Researcher: The target is the exodeoxyribonuclease 7 small subunit from Actinomycetes.

Target sequence: MKPISQLGYEEARDELIDVVQQLEQGGLDLEASLKLWERGEELAKCCEAHLAGARKRVEDVLASRESDEA

Starting nanobody, numbered sequentially along the chain: QVQLVETGGGLVQAGGSLRLSCVASGGTSSISTMGWFRQAPGKERDFVAGILWRSGATYYQDSVKGRFTISRDNAKNTVYLQMNSLKPEDTAVYYCKAQLRDEYNPYLTLEVWGRGTLVTVSS

Modeller: All structures and outcomes here are computed, and none rests on a binding measurement.

Researcher: What happens when the binder takes S55T, A57N and Y59D together in CDR2?

Modeller: A large predicted loss. In the starting design, Ser55 hydrogen-bonds to the target's Glu15 and Ala57 rests against its Arg39. Tyr59 hydrogen-bonds to target Gln22 and covers Leu28, Ala32 and Leu36. The mutant has no reliable placement. Putting a short, charged aspartate on that hydrophobic patch is a plausible cause, but the three edits cannot be separated.

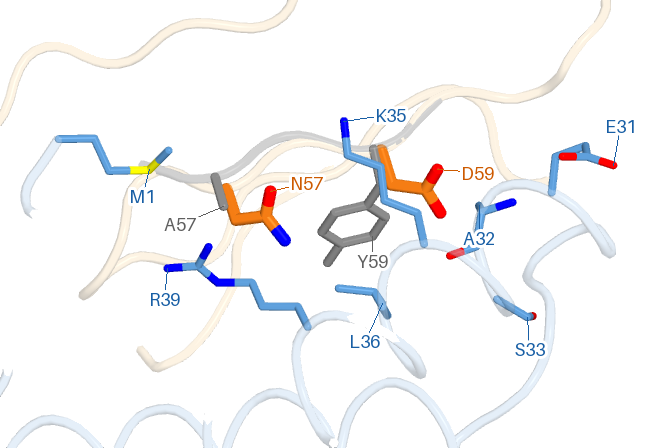
Y59D and A57N overlaid on the earlier pose near target Ala32, Lys35, Leu36 and Arg39, with old side chains gray, new ones orange and target residues blue. Here and below, any dashes link polar atoms that lie close in one sampled model; the discussion ignores those that don't recur across predictions.

Researcher: What about S32G in CDR1 with A57V in CDR2?

Modeller: That pair gives a predicted gain and becomes the working design. Gly32 largely gives up serine's contact with target Asp18, while the binder's Arg101 settles against Asp14 and Asp18. Val57 still meets target Arg39, offering more nonpolar surface to its long side chain. Either edit could be responsible, and the gain comes despite some lost packing elsewhere.

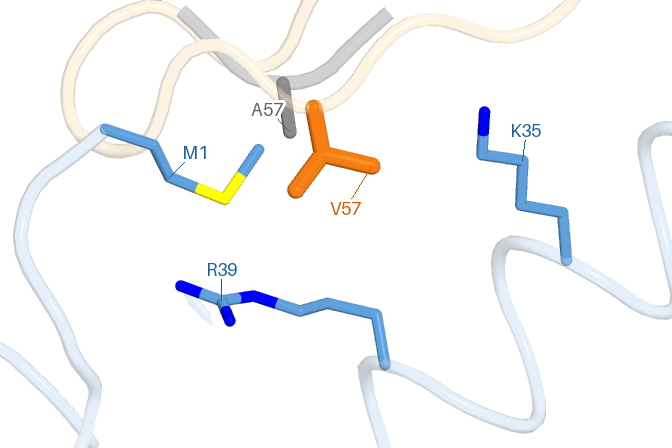
A57V beside target Met1, Lys35 and Arg39.

Researcher: And S55D by itself?

Modeller: The predicted loss is large, and the binder no longer finds a convincing pose. Serine's hydroxyl can donate a hydrogen bond to target Glu15. Aspartate normally cannot, and it brings a negative charge up to that carboxylate, so repulsion is a likely explanation.

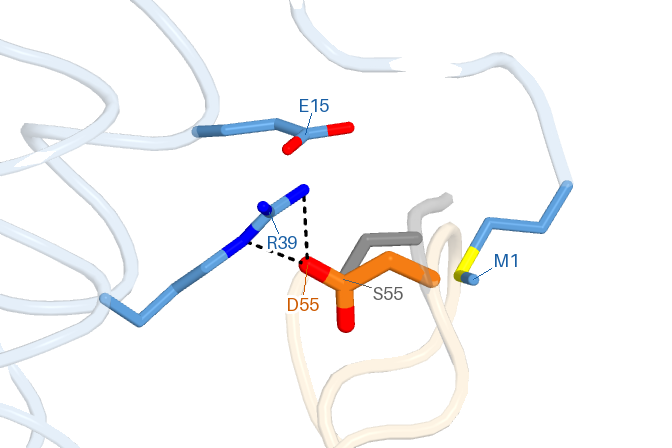
S55D with target Met1, Glu15 and Arg39.

Researcher: How does V57W fare?

Modeller: Essentially no predicted change, so Val57 stays. Tryptophan extends the contact from target Arg39 to Met1, Lys35 and Leu36. Meanwhile the binder's Leu52 loses target Leu36, Tyr59 loses Ala32, and the Thr58 backbone loses its hydrogen bond to Lys35. The big ring seems to earn its contacts at its neighbours' expense.

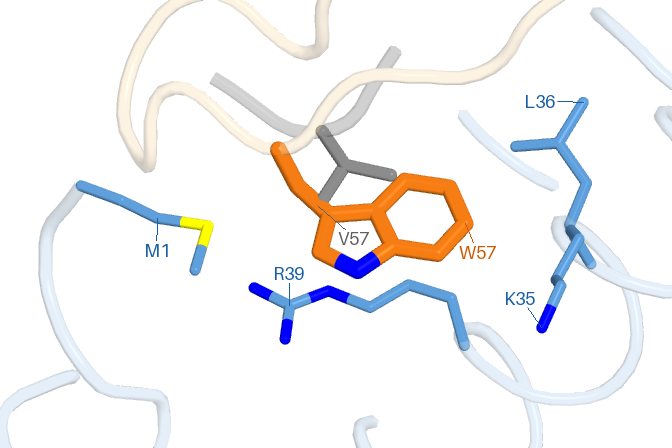
V57W among target Met1, Lys35, Leu36 and Arg39.

Researcher: What does R54I do in CDR2?

Modeller: It brings a large predicted gain and joins the working design. Arginine lies against target Glu11 alone, whereas isoleucine spans Glu11, Asp14 and Glu15. Next door, the binder's Ser55 gains hydrogen bonds from its backbone to the target's Lys2 backbone and to Glu15, plus a side-chain bond to Arg39. Arginine might seem the natural partner for an acidic patch, but it makes no salt bridge here. A compact branched side chain probably fits the carbon portions of those residues and lets the loop seat better.

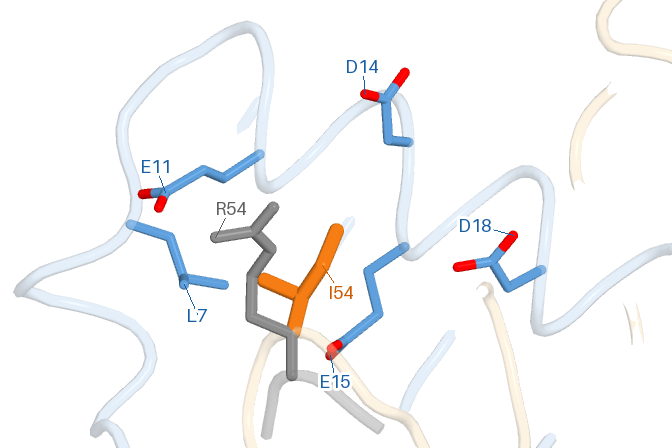
R54I facing target Glu11, Asp14 and Glu15.

Researcher: Suppose I54R is combined with Q99A in CDR3?

Modeller: The result is a large predicted loss. Arg54 only grazes target Glu11 and Asp14, and the binder's Ser55 loses the bonds it has just gained. Ala99 cannot make glutamine's hydrogen bonds to target Gln21, Gln22 and Gln25, and scarcely reaches Gln21. Undoing Ile54 could be enough to explain this, so alanine's own cost is unclear.

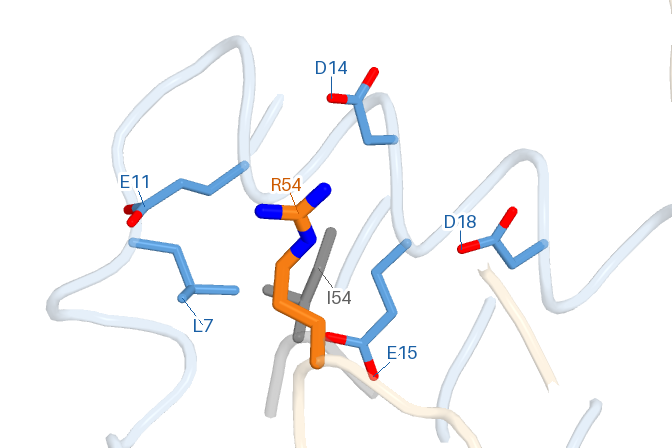
I54R near target Glu11, Asp14 and Glu15.

Researcher: What comes of Y107G in CDR3?

Modeller: The prediction is about level, and the working design keeps Tyr107. Tyrosine leans on target Ile17, and its backbone hydrogen-bonds to Gln21. Glycine only brushes both, but the binder's Thr109 picks up a hydrogen bond to Gln21. The ring appears dispensable, perhaps because that new bond compensates.

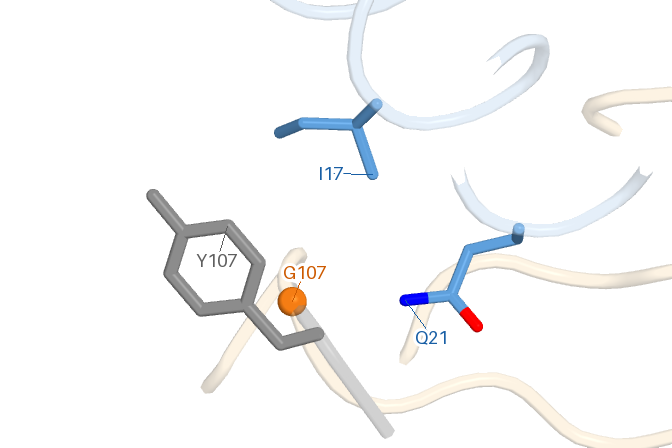
Y107G alongside target Ile17 and Gln21.

Researcher: And Q99E alone?

Modeller: A large predicted loss, with no dependable pose. Glutamate has nearly glutamine's shape, but it cannot donate hydrogen bonds to the target's Gln21, Gln22 and Gln25. It also carries a charge that is costly to bury, with target Asp18 nearby. The charge is the likelier problem than the fit.

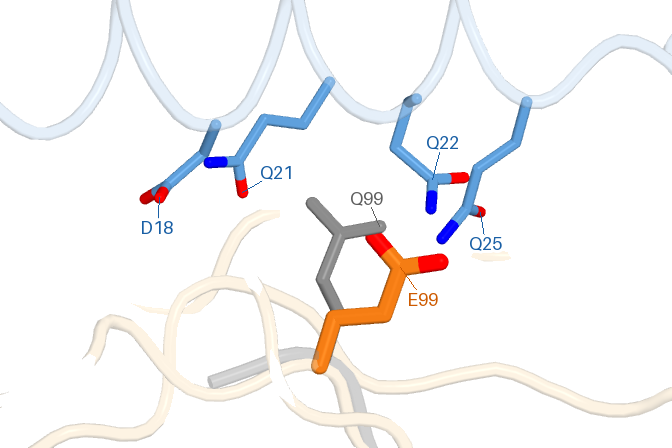
Q99E overlaid on the earlier pose, with target Asp18, Gln21, Gln22 and Gln25.

Researcher: How about the uncharged edit S55Q?

Modeller: This comes out as a large predicted loss. Glutamine spreads over target Met1, Lys2, Leu7 and Glu15, and its backbone still bonds to Glu15. However, serine's side-chain bonds to Glu15 and Arg39 disappear, and a side-chain bond to the Lys2 backbone replaces the backbone pairing. The binder's Ile54 also loses target Glu11, and Val57 loses Met1. I infer that the site needs serine's small size as well as its hydroxyl.

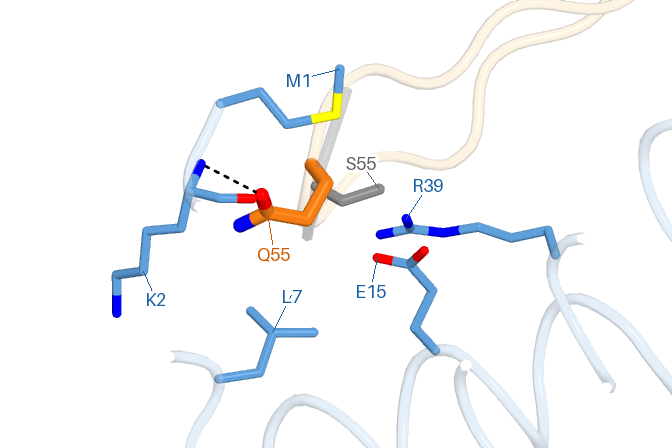
S55Q with target Met1, Lys2, Leu7, Glu15 and Arg39.

Researcher: What if L52F and I54L in CDR2 come with K97R in CDR3?

Modeller: Together they produce a large predicted loss and leave the pose uncertain. Leu52 normally nestles against target Glu15, Val19 and Leu36, Ile54 covers the acidic patch, and Lys97 hydrogen-bonds to target Gln25. Each edit keeps the general chemistry while changing size or branching. That suggests a shape-sensitive fit, without showing which edit disturbs it.

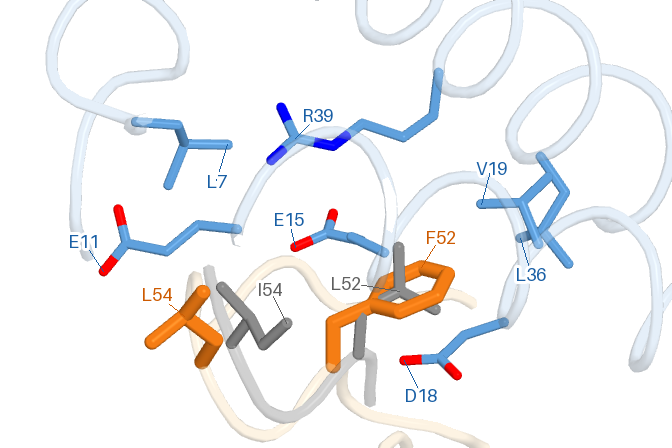
L52F and I54L near target Glu11, Glu15, Val19 and Leu36.

Researcher: And G56R in CDR2 with Y107F?

Modeller: Here the predicted loss is large, with no trustworthy placement. Gly56 sits just within reach of target Met1, and Tyr107 contacts Ile17 and Gln21. Since position 107 tolerates losing its whole ring, I suspect Arg56, which could crowd the target's N-terminus or strain a turn suited to glycine. Neither edit is isolated, though.

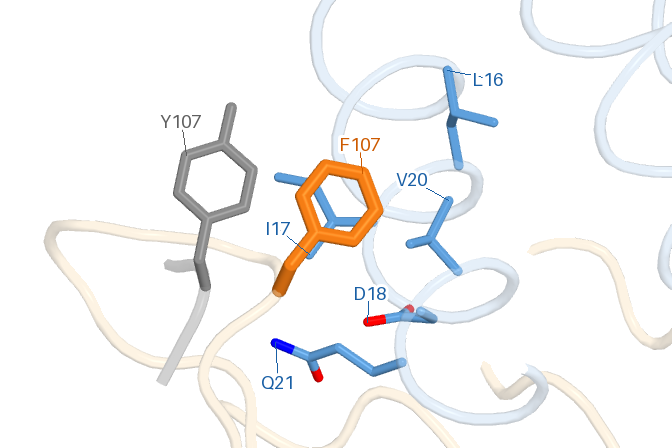
Y107F overlaid on the earlier pose, beside target Ile17 and Gln21.

Researcher: What is the effect of I54V with P106T in CDR3?

Modeller: A large predicted loss, and the binder's position becomes uncertain. Valine is a carbon short of isoleucine and may cover target Glu11, Asp14 and Glu15 less well. Pro106 has only glancing contact with target Ile17 and Gln21, but its rigid ring may shape the loop. Either edit could do the damage.

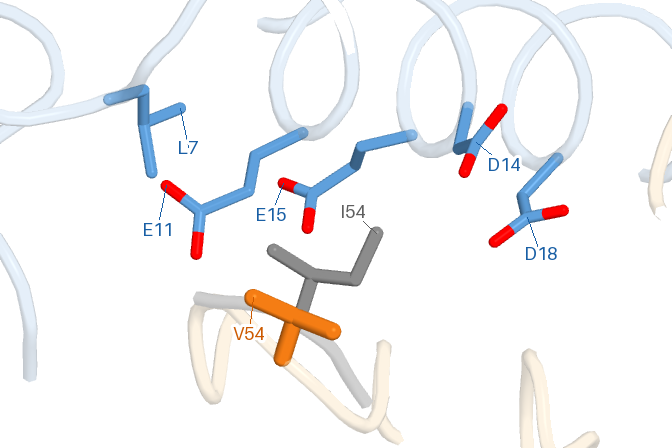
I54V by target Glu11, Asp14 and Glu15.

Researcher: How does T33S in CDR1 turn out?

Modeller: It causes a large predicted loss, without a credible pose. Thr33 sits against target Gln22, and serine keeps its hydroxyl while dropping the methyl. That methyl may fill a gap or orient the hydroxyl, although the contacts alone hardly explain an effect this size.

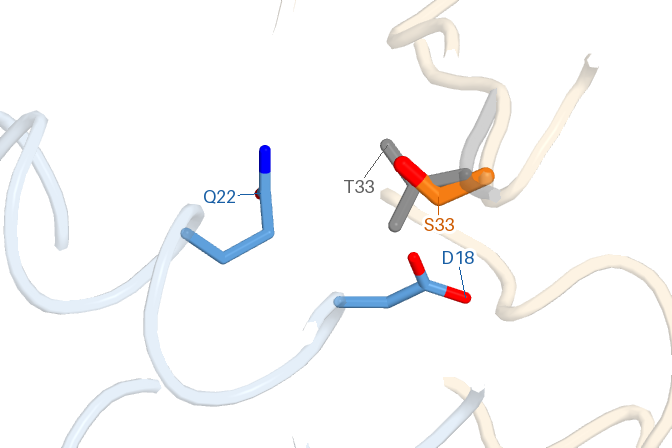
T33S overlaid on the earlier pose, with target Asp18 and Gln22.

Researcher: What about Y59Q with T109V in CDR3?

Modeller: The pair shows a large predicted loss. Gln59 keeps the hydrogen bond to target Gln22 and the contact with Leu36, trading Ala32 for Leu28. Val109 lies closer against target Gln21 than threonine does. But the binder's framework makes new contacts while Ile54 loses target Glu11 and Ser55 loses its backbone bonds to Lys2 and Glu15. The binder seems to shift, perhaps for want of tyrosine's broad ring, though Val109 may contribute.

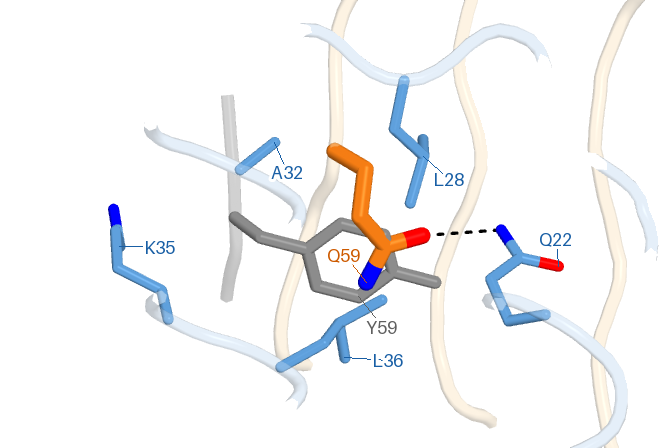
Y59Q among target Gln22, Leu28, Ala32 and Leu36.

Researcher: And G32R together with T58E in CDR2?

Modeller: That is a predicted loss. Arg32 forms a salt bridge with target Asp18, which glycine hardly reaches, while Glu58 stays as marginal to target Lys35 as threonine is. Elsewhere, the binder's Leu52 loses target Val19, and Ile54 loses Glu11 and Asp14. Whichever edit causes that, the new bridge apparently does not repay the lost packing.

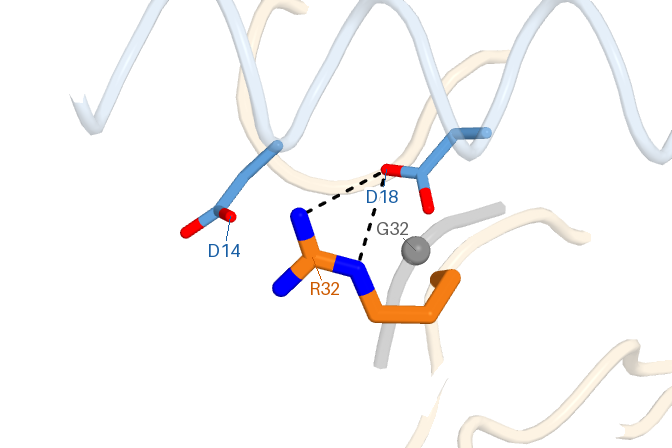
G32R near target Asp14 and Asp18.

Researcher: What do Q99I, Y107G and E111V do together in CDR3?

Modeller: They give a predicted gain, and all three enter the working design. Ile99 replaces hydrogen bonds to target Gln21, Gln22 and Gln25 with packing against the same residues. Gly107 has no lasting target contact, and Val111 gives up glutamate's bond to Gln25. The binder's Arg101 now reaches target Ile17 and Thr109 bonds to Gln21, though Ser55 loses Arg39. Y107G alone is neutral, which points toward the other edits or the combination. Evidently these glutamines can accept a nonpolar partner.

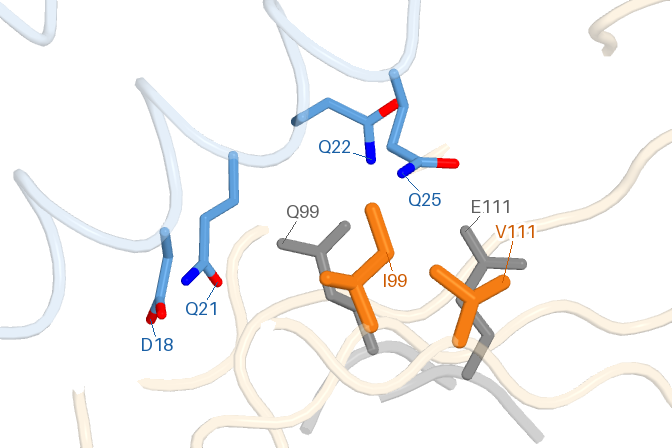
Q99I and E111V with target Gln21, Gln22 and Gln25.

Researcher: What happens with I54F?

Modeller: A large predicted loss, so Ile54 stays. The ring keeps target Glu11 but turns toward Lys2 and Leu7, leaving Asp14 and Glu15. The binder's Ser55 loses its backbone bond to target Glu15, and Ile99 loses Gln25. Hydrophobicity alone seems insufficient here without isoleucine's shape.

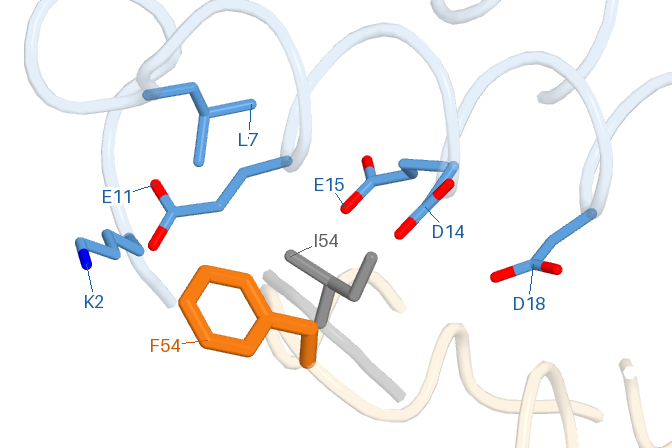
I54F with target Lys2, Leu7, Glu11, Asp14 and Glu15.

Researcher: Which design is best overall?

Modeller: The one carrying S32G, R54I, A57V, Q99I, Y107G and E111V. It has a confidently modelled interface and shows a large predicted gain over the start.

Final sequence: QVQLVETGGGLVQAGGSLRLSCVASGGTSSIGTMGWFRQAPGKERDFVAGILWISGVTYYQDSVKGRFTISRDNAKNTVYLQMNSLKPEDTAVYYCKAILRDEYNPGLTLVVWGRGTLVTVSS

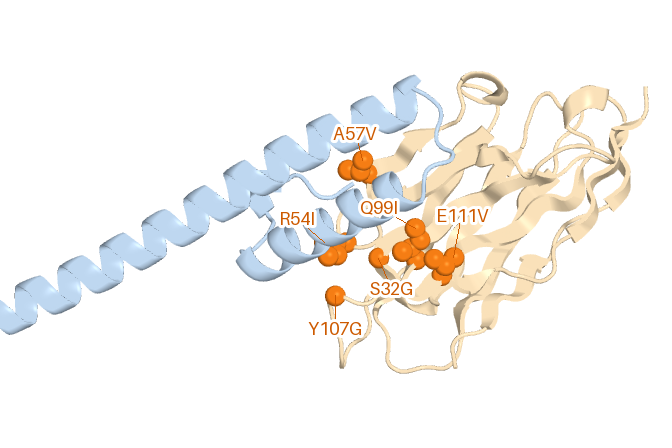
The final complex, with the target pale blue, the binder pale orange and side chains that differ from the start as orange spheres.

Researcher: What does this target want from a binder?

Modeller: The predictions favor a closely fitted CDR2. That means isoleucine at 54 across target Glu11, Asp14 and Glu15, and a small serine at 55 bonding to Glu15 and the Lys2 backbone. Position 57 accepts a nonpolar side chain against target Arg39, with no benefit from tryptophan's bulk. Leu52 and Tyr59 cover the target's hydrophobic patch around Leu36 and look worth keeping, as does Gly56, though these are changed only in combinations.

Around the target's Gln21, Gln22 and Gln25, the predictions favor threonine at 33 and an uncharged residue at 99, with isoleucine in the best design. Lys97 and Thr109 supply hydrogen bonds there, Arg101 forms salt bridges with target Asp14 and Asp18, and position 107 needs no ring.

They disfavor acidic residues at 55 and 99, a longer side chain at 55, arginine or phenylalanine at 54, and new contacts that come at the cost of the fit around Ile54 and Ser55.